# Nanobody variants against a cytosine methyltransferase

The target is a cytosine methyltransferase from an Acidobacteriota bacterium.

Target sequence: MSHIFNRKRTEKQRKELRNSGTAAEAMLWKHLQRRQILGKKFRRQEGIGPYIVDFYCPECRVIVELDGAPHFEADEQEYDAERTNYLEELGMKVIRFENRTLYEDTERVLETIKQELRGRERR

Starting nanobody, numbered sequentially rather than by an antibody scheme: EVQLVESGGGLVQPGGSLRLSCAASGRTSSILTMAWYRQAPGKGRELVAGITKSGRTGYADSVKGRFTISRDNAKNTLYLQMNSLRPEDTAVYYCAASRKVLSSRQFYNEDEYKYWGQGTLVTVSS

Modelled complex:
């Protein structure tokens, strides 16, 4: 059994830690959920093969990622390249934003997502 | 099914070293990421370090430079070399495994690890 049963205090602490590192994800999800963007459905934390992506639009095959920490050592760059190659070979488009960009210029992030969705609607 | 069994815990003086092992058995070919987590008395469980099957690692800031995670894919064994141990490292250490290739950020997401060991106690005390 996982450590789930020590959860009263742990869940609060874990939520706080996740929120400090995932607040940008929660913010973007509020804009993507419920088909708010061009009527398209997004899924959160979707498994695609061996990878987990932040947000995925199946209708348009667009993946949206928030990068809190992708400035890196060579092995992190290799991971990102391998993951992107895998996803693109499946016919998906991966677009990435820094968390800072989402906070500082939310409208630009959303417009970029819209442009990618429009470009793939007829595919 | 995958089973994980930790070993190597014990009592050690501050500044000392320990090496933890986690033996994996069962359908181990499905394991793509493994991690060490720890839980100190009265605290929540936290990531110590993670490693993917390809060898990419990530460490919590509190242990970086002191701990080294490694895995032996042929023996299906995960290791944690702990050097320069401090009293705050006292905890039960858990081995965890996932069927996904987790990013460094995803190492911290406990929900992505389907398999957990029962833990091994490490006590760092005078």
């Amino acid at each position: 059994m996982s450590h789930i049963f020590n959860r009263k205090r742990t869940e609060k602490q874990r939520k706080e830690l996740r929120n400090s590192g995932t607040a940008a994800e929660a913010m973007l999800w509020k804009h993507l959920q419920r088909r708010q963007i061009l009527g398209k459905k997004f899924r959160r934390q979707e498994g695609i093969g061996p990878y987990i992506v932040d947000f995925y639009c199946p209708e348009c095959r667009v993946i949206v990622e928030l990068d809190g920490a992708p400035h890196f050592e060579a092995d992190e760059q290799e991971y990102d390249a391998e993951r992107t190659n895998y996803l693109e070979e499946l016919g998906m488009k991966v677009i990435r934003f820094e968390n800072r960009t989402l906070y500082e210029d939310t409208e630009r992030v959303l417009e970029t997502i819209k442009q990618e969705l429009r470009g793939r609607e007829r595919r | 099914e995958v089973q994980l069994v930790e070993s190597g815990g014990g009592l050690v003086q501050p500044g000392g070293s320990l090496r933890l092992s986690c033996a994996a058995s069962g359908r181990t070919s499905s394991i793509l990421t493994m991690a060490w987590y720890r839980q100190a008395p009265g605290k929540g469980r936290e990531l110590v370090a993670g490693i993917t099957k390809s060898g990419r690692t990530g460490y919590a800031d509190s242990v970086k430079g002191r701990f080294t995670i490694s895995r032996d894919n042929a023996k299906n064994t995960l290791y944690l070399q702990m050097n320069s141990l401090r009293p705050e490292d006292t905890a039960v250490y858990y081995c965890a495994a996932s069927r996904k290739v987790l990013s460094s950020r995803q190492f911290y997401n406990e929900d992505e690890y389907k398999y957990w060991g029962q833990g091994t106690l490490v006590t760092v005390s005078s």

All structures and binding effects described here are computed predictions, and none has been measured.

## 1. L102I/S104T

L102I/S104T in the binder's CDR3 is expected to lower affinity for the target. In the starting design, binder S104 hydrogen-bonds to target E76, while L102 only grazes target I52 and Y79. The candidate cannot be placed reliably, so contacts offer no explanation, and the start remains the running best.

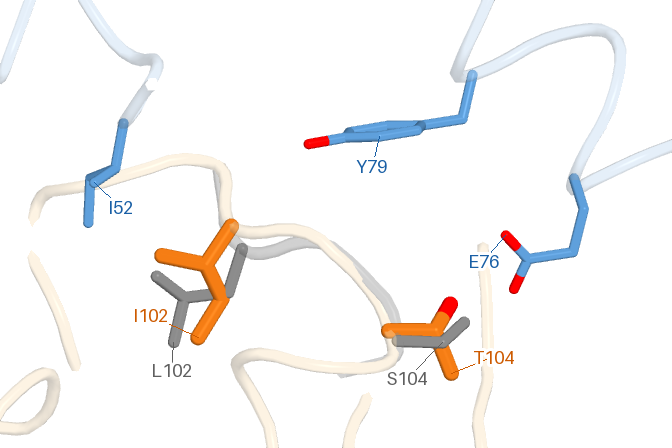
L102I/S104T laid onto the earlier pose, with old side chains gray, new ones orange, and target I52, E76 and Y79 blue. In every panel, a dashed line is a polar contact in that particular model; the discussion ignores those that don't recur across predictions.

## 2. R56K

The predicted outcome for R56K in CDR2, compared with the running best, is a loss. The arginine lies against target D75, E76 and Y79 and forms a salt bridge with E76. Lysine keeps the charge but gives no trustworthy pose, suggesting that charge alone is not enough here.

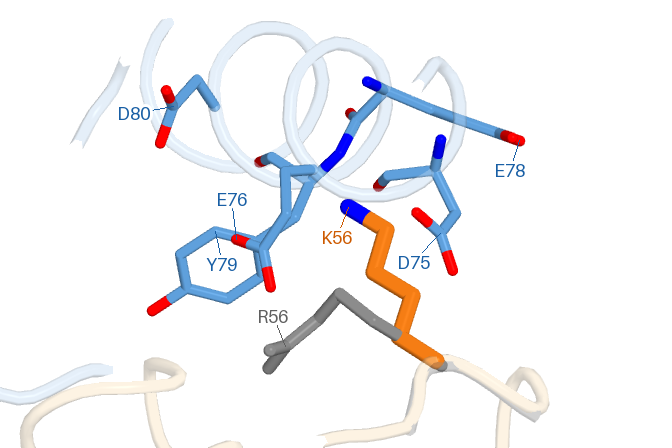
R56K laid onto the earlier pose, beside target D75, E76 and Y79.

## 3. S103M/S104R/E112L

With S103M/S104R/E112L in CDR3, the binder is predicted to rank above the running best. Binder M103 gives up the serine's backbone hydrogen bond to target Y79 but rests against both Y79 and R83. R104 trades a hydrogen bond to target E76 for a salt bridge with D80, and L112 replaces a carboxylate with hydrocarbon against target I52.

The binder also moves, bringing its L32 onto target P50. Each swap plausibly suits its surroundings, but none can be credited alone. All three carry forward.

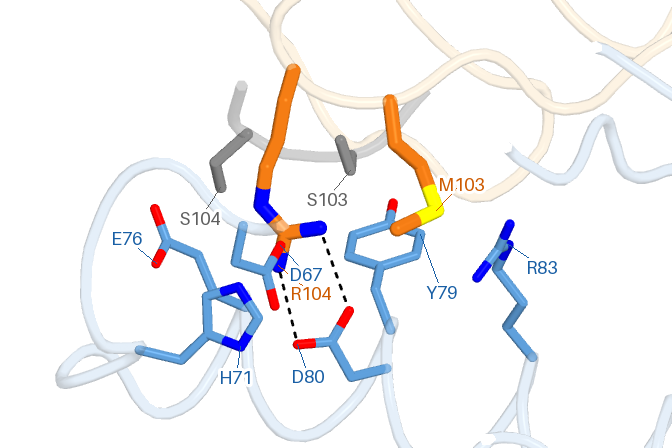
S103M/S104R with target E76, Y79, D80 and R83.

## 4. Q106F

For Q106F in CDR3, computed affinity decreases relative to the running best. The glutamine hydrogen-bonds to the backbone of target I52, whereas phenylalanine only leans on Q45 and I52. The binder resettles, gaining salt bridges to target D75 and E65 but losing its L32 contact with target P50. The lost hydrogen bond may outweigh those gains, and Q106 stays.

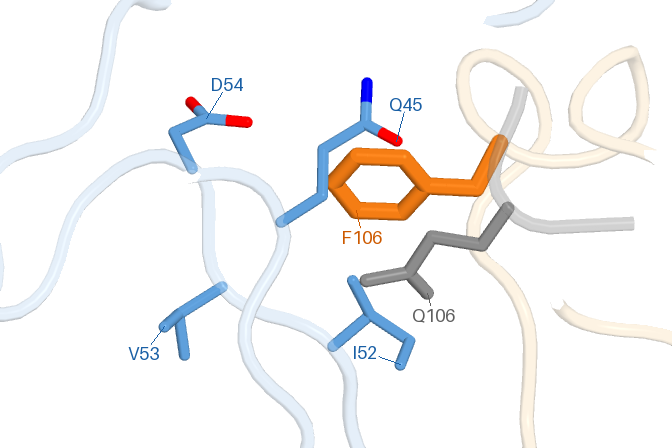
Q106F with target Q45, I52, V53 and D54.

## 5. R105L

Judged against the running best, the R105L variant's modelled hold on the target is looser. This CDR3 arginine pairs with target E25 and D54, while leucine, in an altered pose, merely brushes target A69. Leaving those carboxylates without their positive partner is the likely cost.

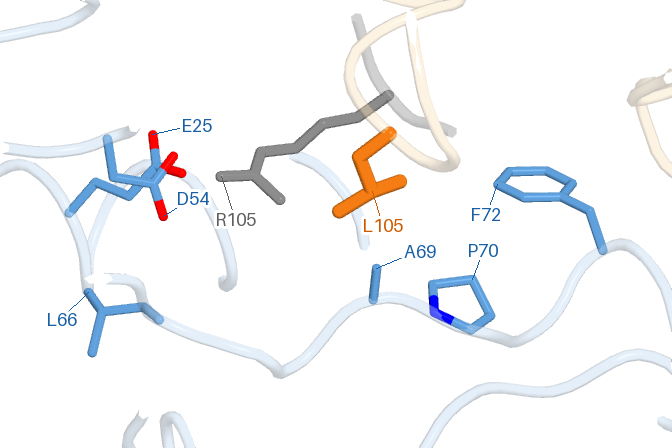
R105L with target E25, D54 and A69.

## 6. R104K

Versus the running best, the R104K variant is predicted to be an equally good binder. Although the pose changes, lysine preserves the salt bridge to target D80, so either cation seems to serve in this setting. The running best keeps R104.

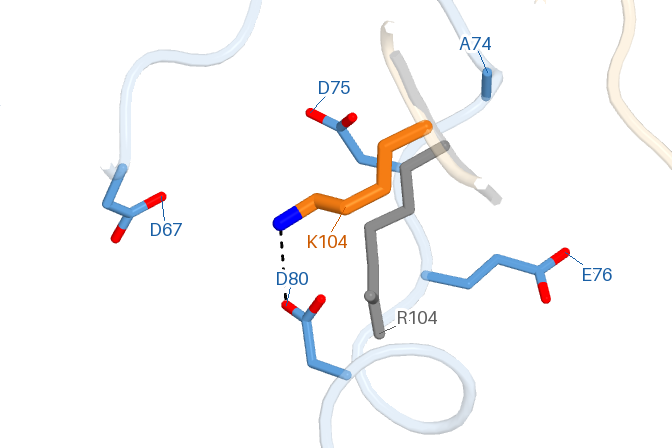
R104K near target D75, E76 and D80, with the old binder laid onto the new pose.

## 7. R56N

R56N in the binder is expected to leave affinity intact. In the running best, R56 now hydrogen-bonds to the backbone of target D75 and lies against Y79. Asparagine keeps only the Y79 contact.

As the binder adjusts, its L32 leaves target P50, its L102 backbone bonds to target Y79, and its R104 pairs with target D75. These changes may offset one another, and the swap is not retained.

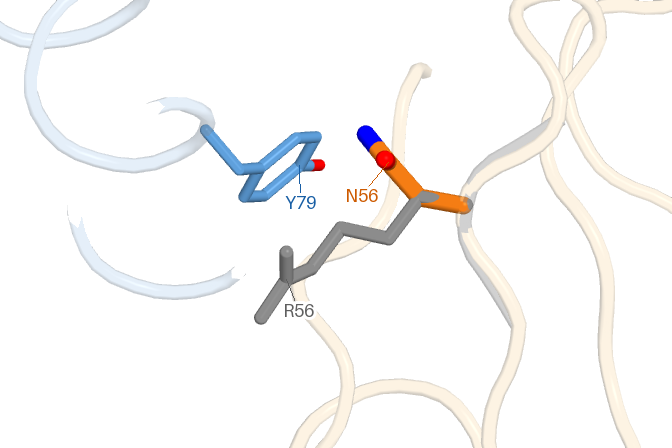
R56N beside target Y79, with the old binder laid onto the new pose.

## 8. R56I

The computed outcome for R56I, with the running best as the comparison, is a gain. Like asparagine, isoleucine drops the bond to target D75 and stays against Y79, but a nonpolar side chain probably suits that ring better.

In the adjusted pose, the backbone of binder V101 bonds to target Y79 and binder M103 reaches target E76 and D80, while binder L32 slips away from target P50. I56 carries forward.

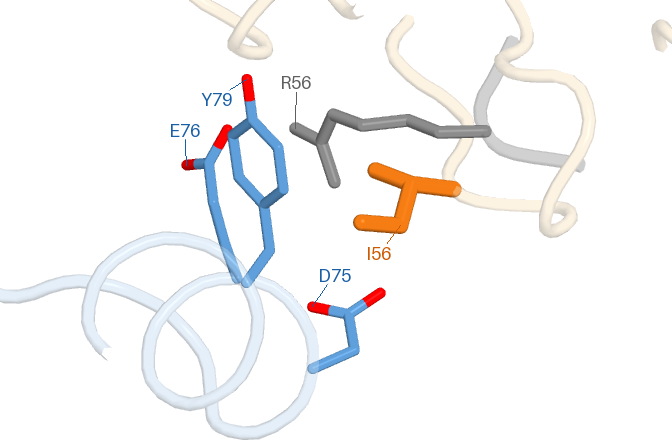
R56I with target D75, E76 and Y79.

## 9. N109D

With N109D in CDR3, the binder is predicted to rank below the running best. The asparagine only skims target E25 and Q45, whereas aspartate hydrogen-bonds to Q45 as the binder moves. Placing a negative charge near target E25 may cost more than that bond returns.

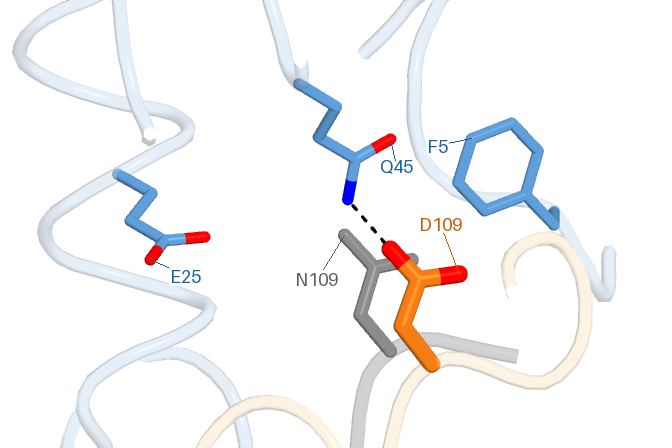
N109D with target F5, E25 and Q45.

## 10. K100R/R104S/R105G

For K100R/R104S/R105G in CDR3, predicted affinity falls far below that of the running best. Binder K100 normally bonds to the backbone of target G49 and lies across P50 and I52. By now R104 pairs with target D75 and E76, and R105 with target E25, D54, E65 and D67.

No dependable pose emerges for the candidate. Stripping both arginines from so acidic a surface is a plausible cause, though the three effects cannot be separated.

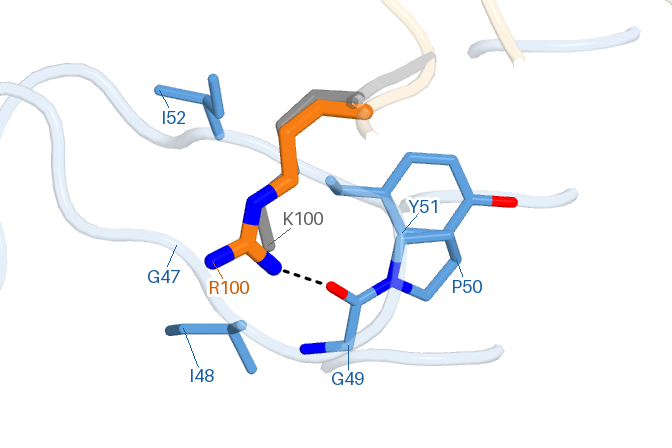
K100R with target G49, P50 and I52.

## 11. L32F/I56L

Judged against the running best, the L32F/I56L variant's predicted hold is firmer. Binder L56 spreads over target D75, E76 and Y79, where isoleucine met only Y79. In CDR1, L32 was scarcely touching target P50, and F32 finds no consistent partner.

The binder repositions so that its T52 meets target Y79, while its V101 loses the backbone bond to that tyrosine. The contacts point toward L56 without isolating it, and both swaps carry forward.

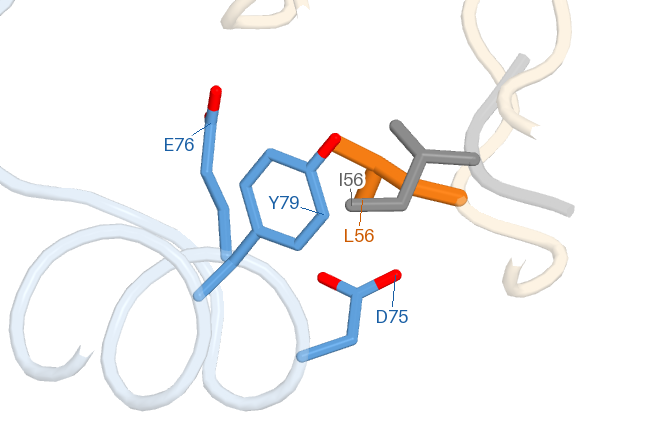
I56L with target D75, E76 and Y79.

## 12. V101Y

Versus the running best, the V101Y variant is predicted to be the stronger binder. This CDR3 position keeps its main-chain hydrogen bond with target P50 and still sits against Y51 and Y79. The partners are unchanged, so the larger aromatic side chain may simply fit those target tyrosines better. Binder F32 also settles onto target P50, and Y101 joins the running best.

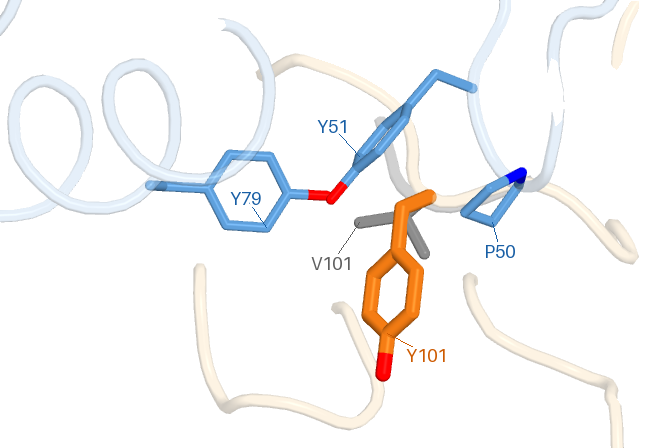
V101Y with target P50, Y51 and Y79.

## 13. L102I

L102I in the binder is expected to lower affinity sharply. The leucine's backbone hydrogen-bonds to target Y79, but isoleucine makes only glancing contact there, and new packing of binder Y101 on target P50 does not compensate. Branching close to the main chain may disturb the loop, which would also fit the first candidate.

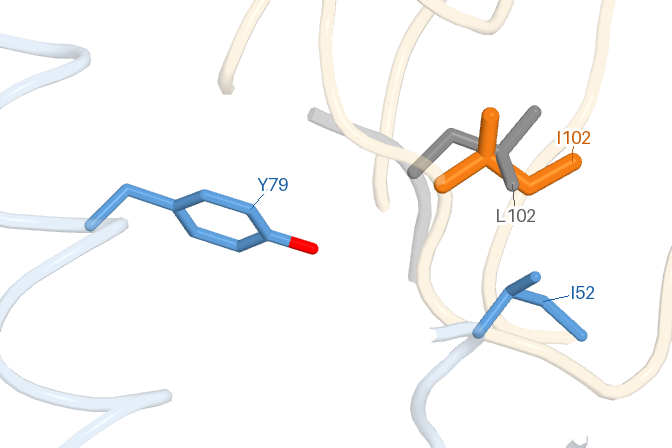
L102I with target I52 and Y79.

## 14. L56Q/E110D

The predicted outcome for L56Q/E110D, compared with the running best, is a large loss. Binder Q56 bonds to the backbone of target D75 and still meets Y79, but gives up leucine's packing on D75 and E76. Neither acid at CDR3 position 110 has a lasting target contact.

Binder Y101 gains contacts as the pose changes, yet T52 leaves target Y79 and M103 leaves target F72 and E76. Poorer packing around position 56 seems the likelier cause, though E110D cannot be excluded.

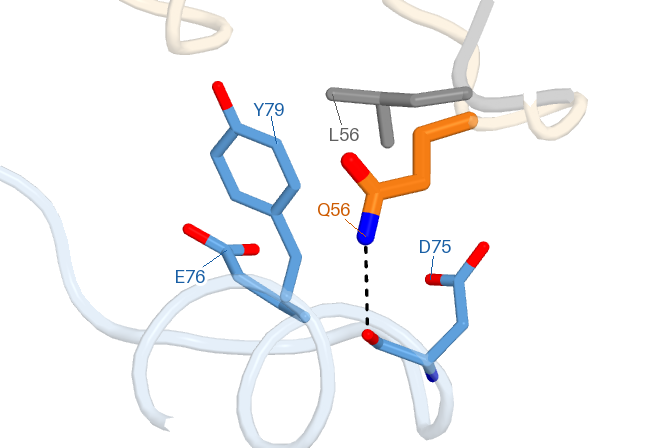
L56Q with target D75, E76 and Y79.

## 15. L56S

With L56S, the binder is predicted to rank far below the running best. Serine hardly reaches target D75, where leucine covered D75, E76 and Y79. Target Y79 also loses its contacts with binder T52 and the L102 backbone, and binder M103 comes off target F72. Leucine's nonpolar bulk appears to support the neighbouring contacts as well as its own, and L56 stays.

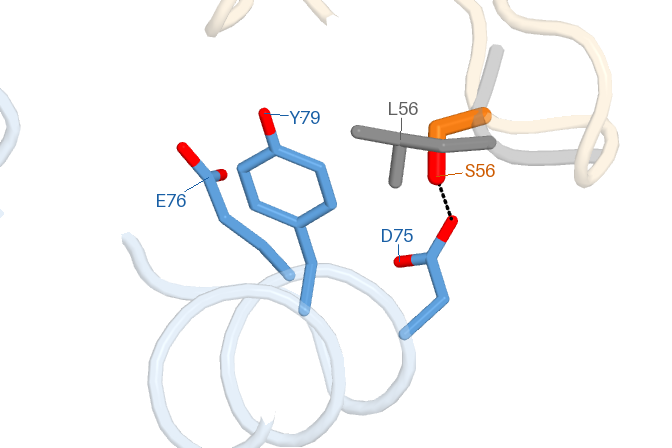
L56S with target D75, E76 and Y79.

## 16. S54F/R104K/Q106F

For S54F/R104K/Q106F, computed affinity drops steeply relative to the running best. Beforehand, binder S54 in CDR2 grazes target Y79, R104 pairs with target D75 and E76, and Q106 bonds to the backbone of target I52. The candidate's placement is too uncertain to read new contacts. On an earlier background Q106F was unfavourable and R104K neutral, which casts suspicion on Q106F, but S54F is never tested alone.

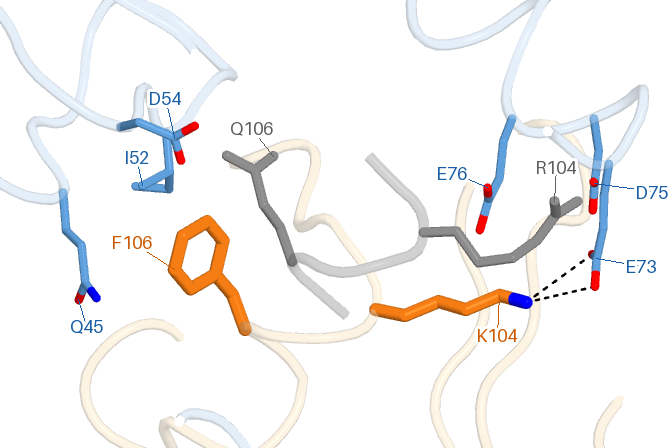
R104K/Q106F with target Q45, I52, D75 and E76.

## The overall best and what the target wants

Candidate 12 is the overall best and is predicted to bind far better than the start, from which it differs by L32F/R56L/V101Y/S103M/S104R/E112L. Its interface is modelled with confidence.

Final sequence: EVQLVESGGGLVQPGGSLRLSCAASGRTSSIFTMAWYRQAPGKGRELVAGITKSGLTGYADSVKGRFTISRDNAKNTLYLQMNSLRPEDTAVYYCAASRKYLMRRQFYNEDLYKYWGQGTLVTVSS

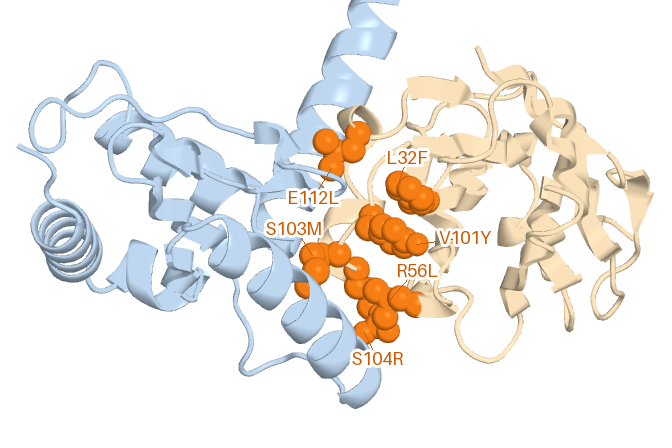
The final complex, with the target pale blue, the binder pale orange, and side chains that differ from the start as orange spheres.

The predictions favour nonpolar and aromatic packing around the target helix bearing Y79. On the binder, that means leucine at 56 and tyrosine at 101, supported by T52 and M103, with leucine at 102 preserving a backbone bond. Along target G49 to I52, they favour main-chain hydrogen bonds to the target from binder K100, Y101 and Q106. Binder F32 and L112 add nonpolar cover there, though, like M103, they arrive only alongside other swaps.

The target's acidic surface favours positive charge: arginine at binder 105 for target D54 and E65, and at binder 104 for target D75 and E76. Lysine serves equally at 104 in an earlier background.

The predictions argue against removing those charges, adding an acid at binder 109, or replacing Q106 with phenylalanine. They also disfavour trading L56 for a small or polar side chain, and even a swap as conservative as L102I.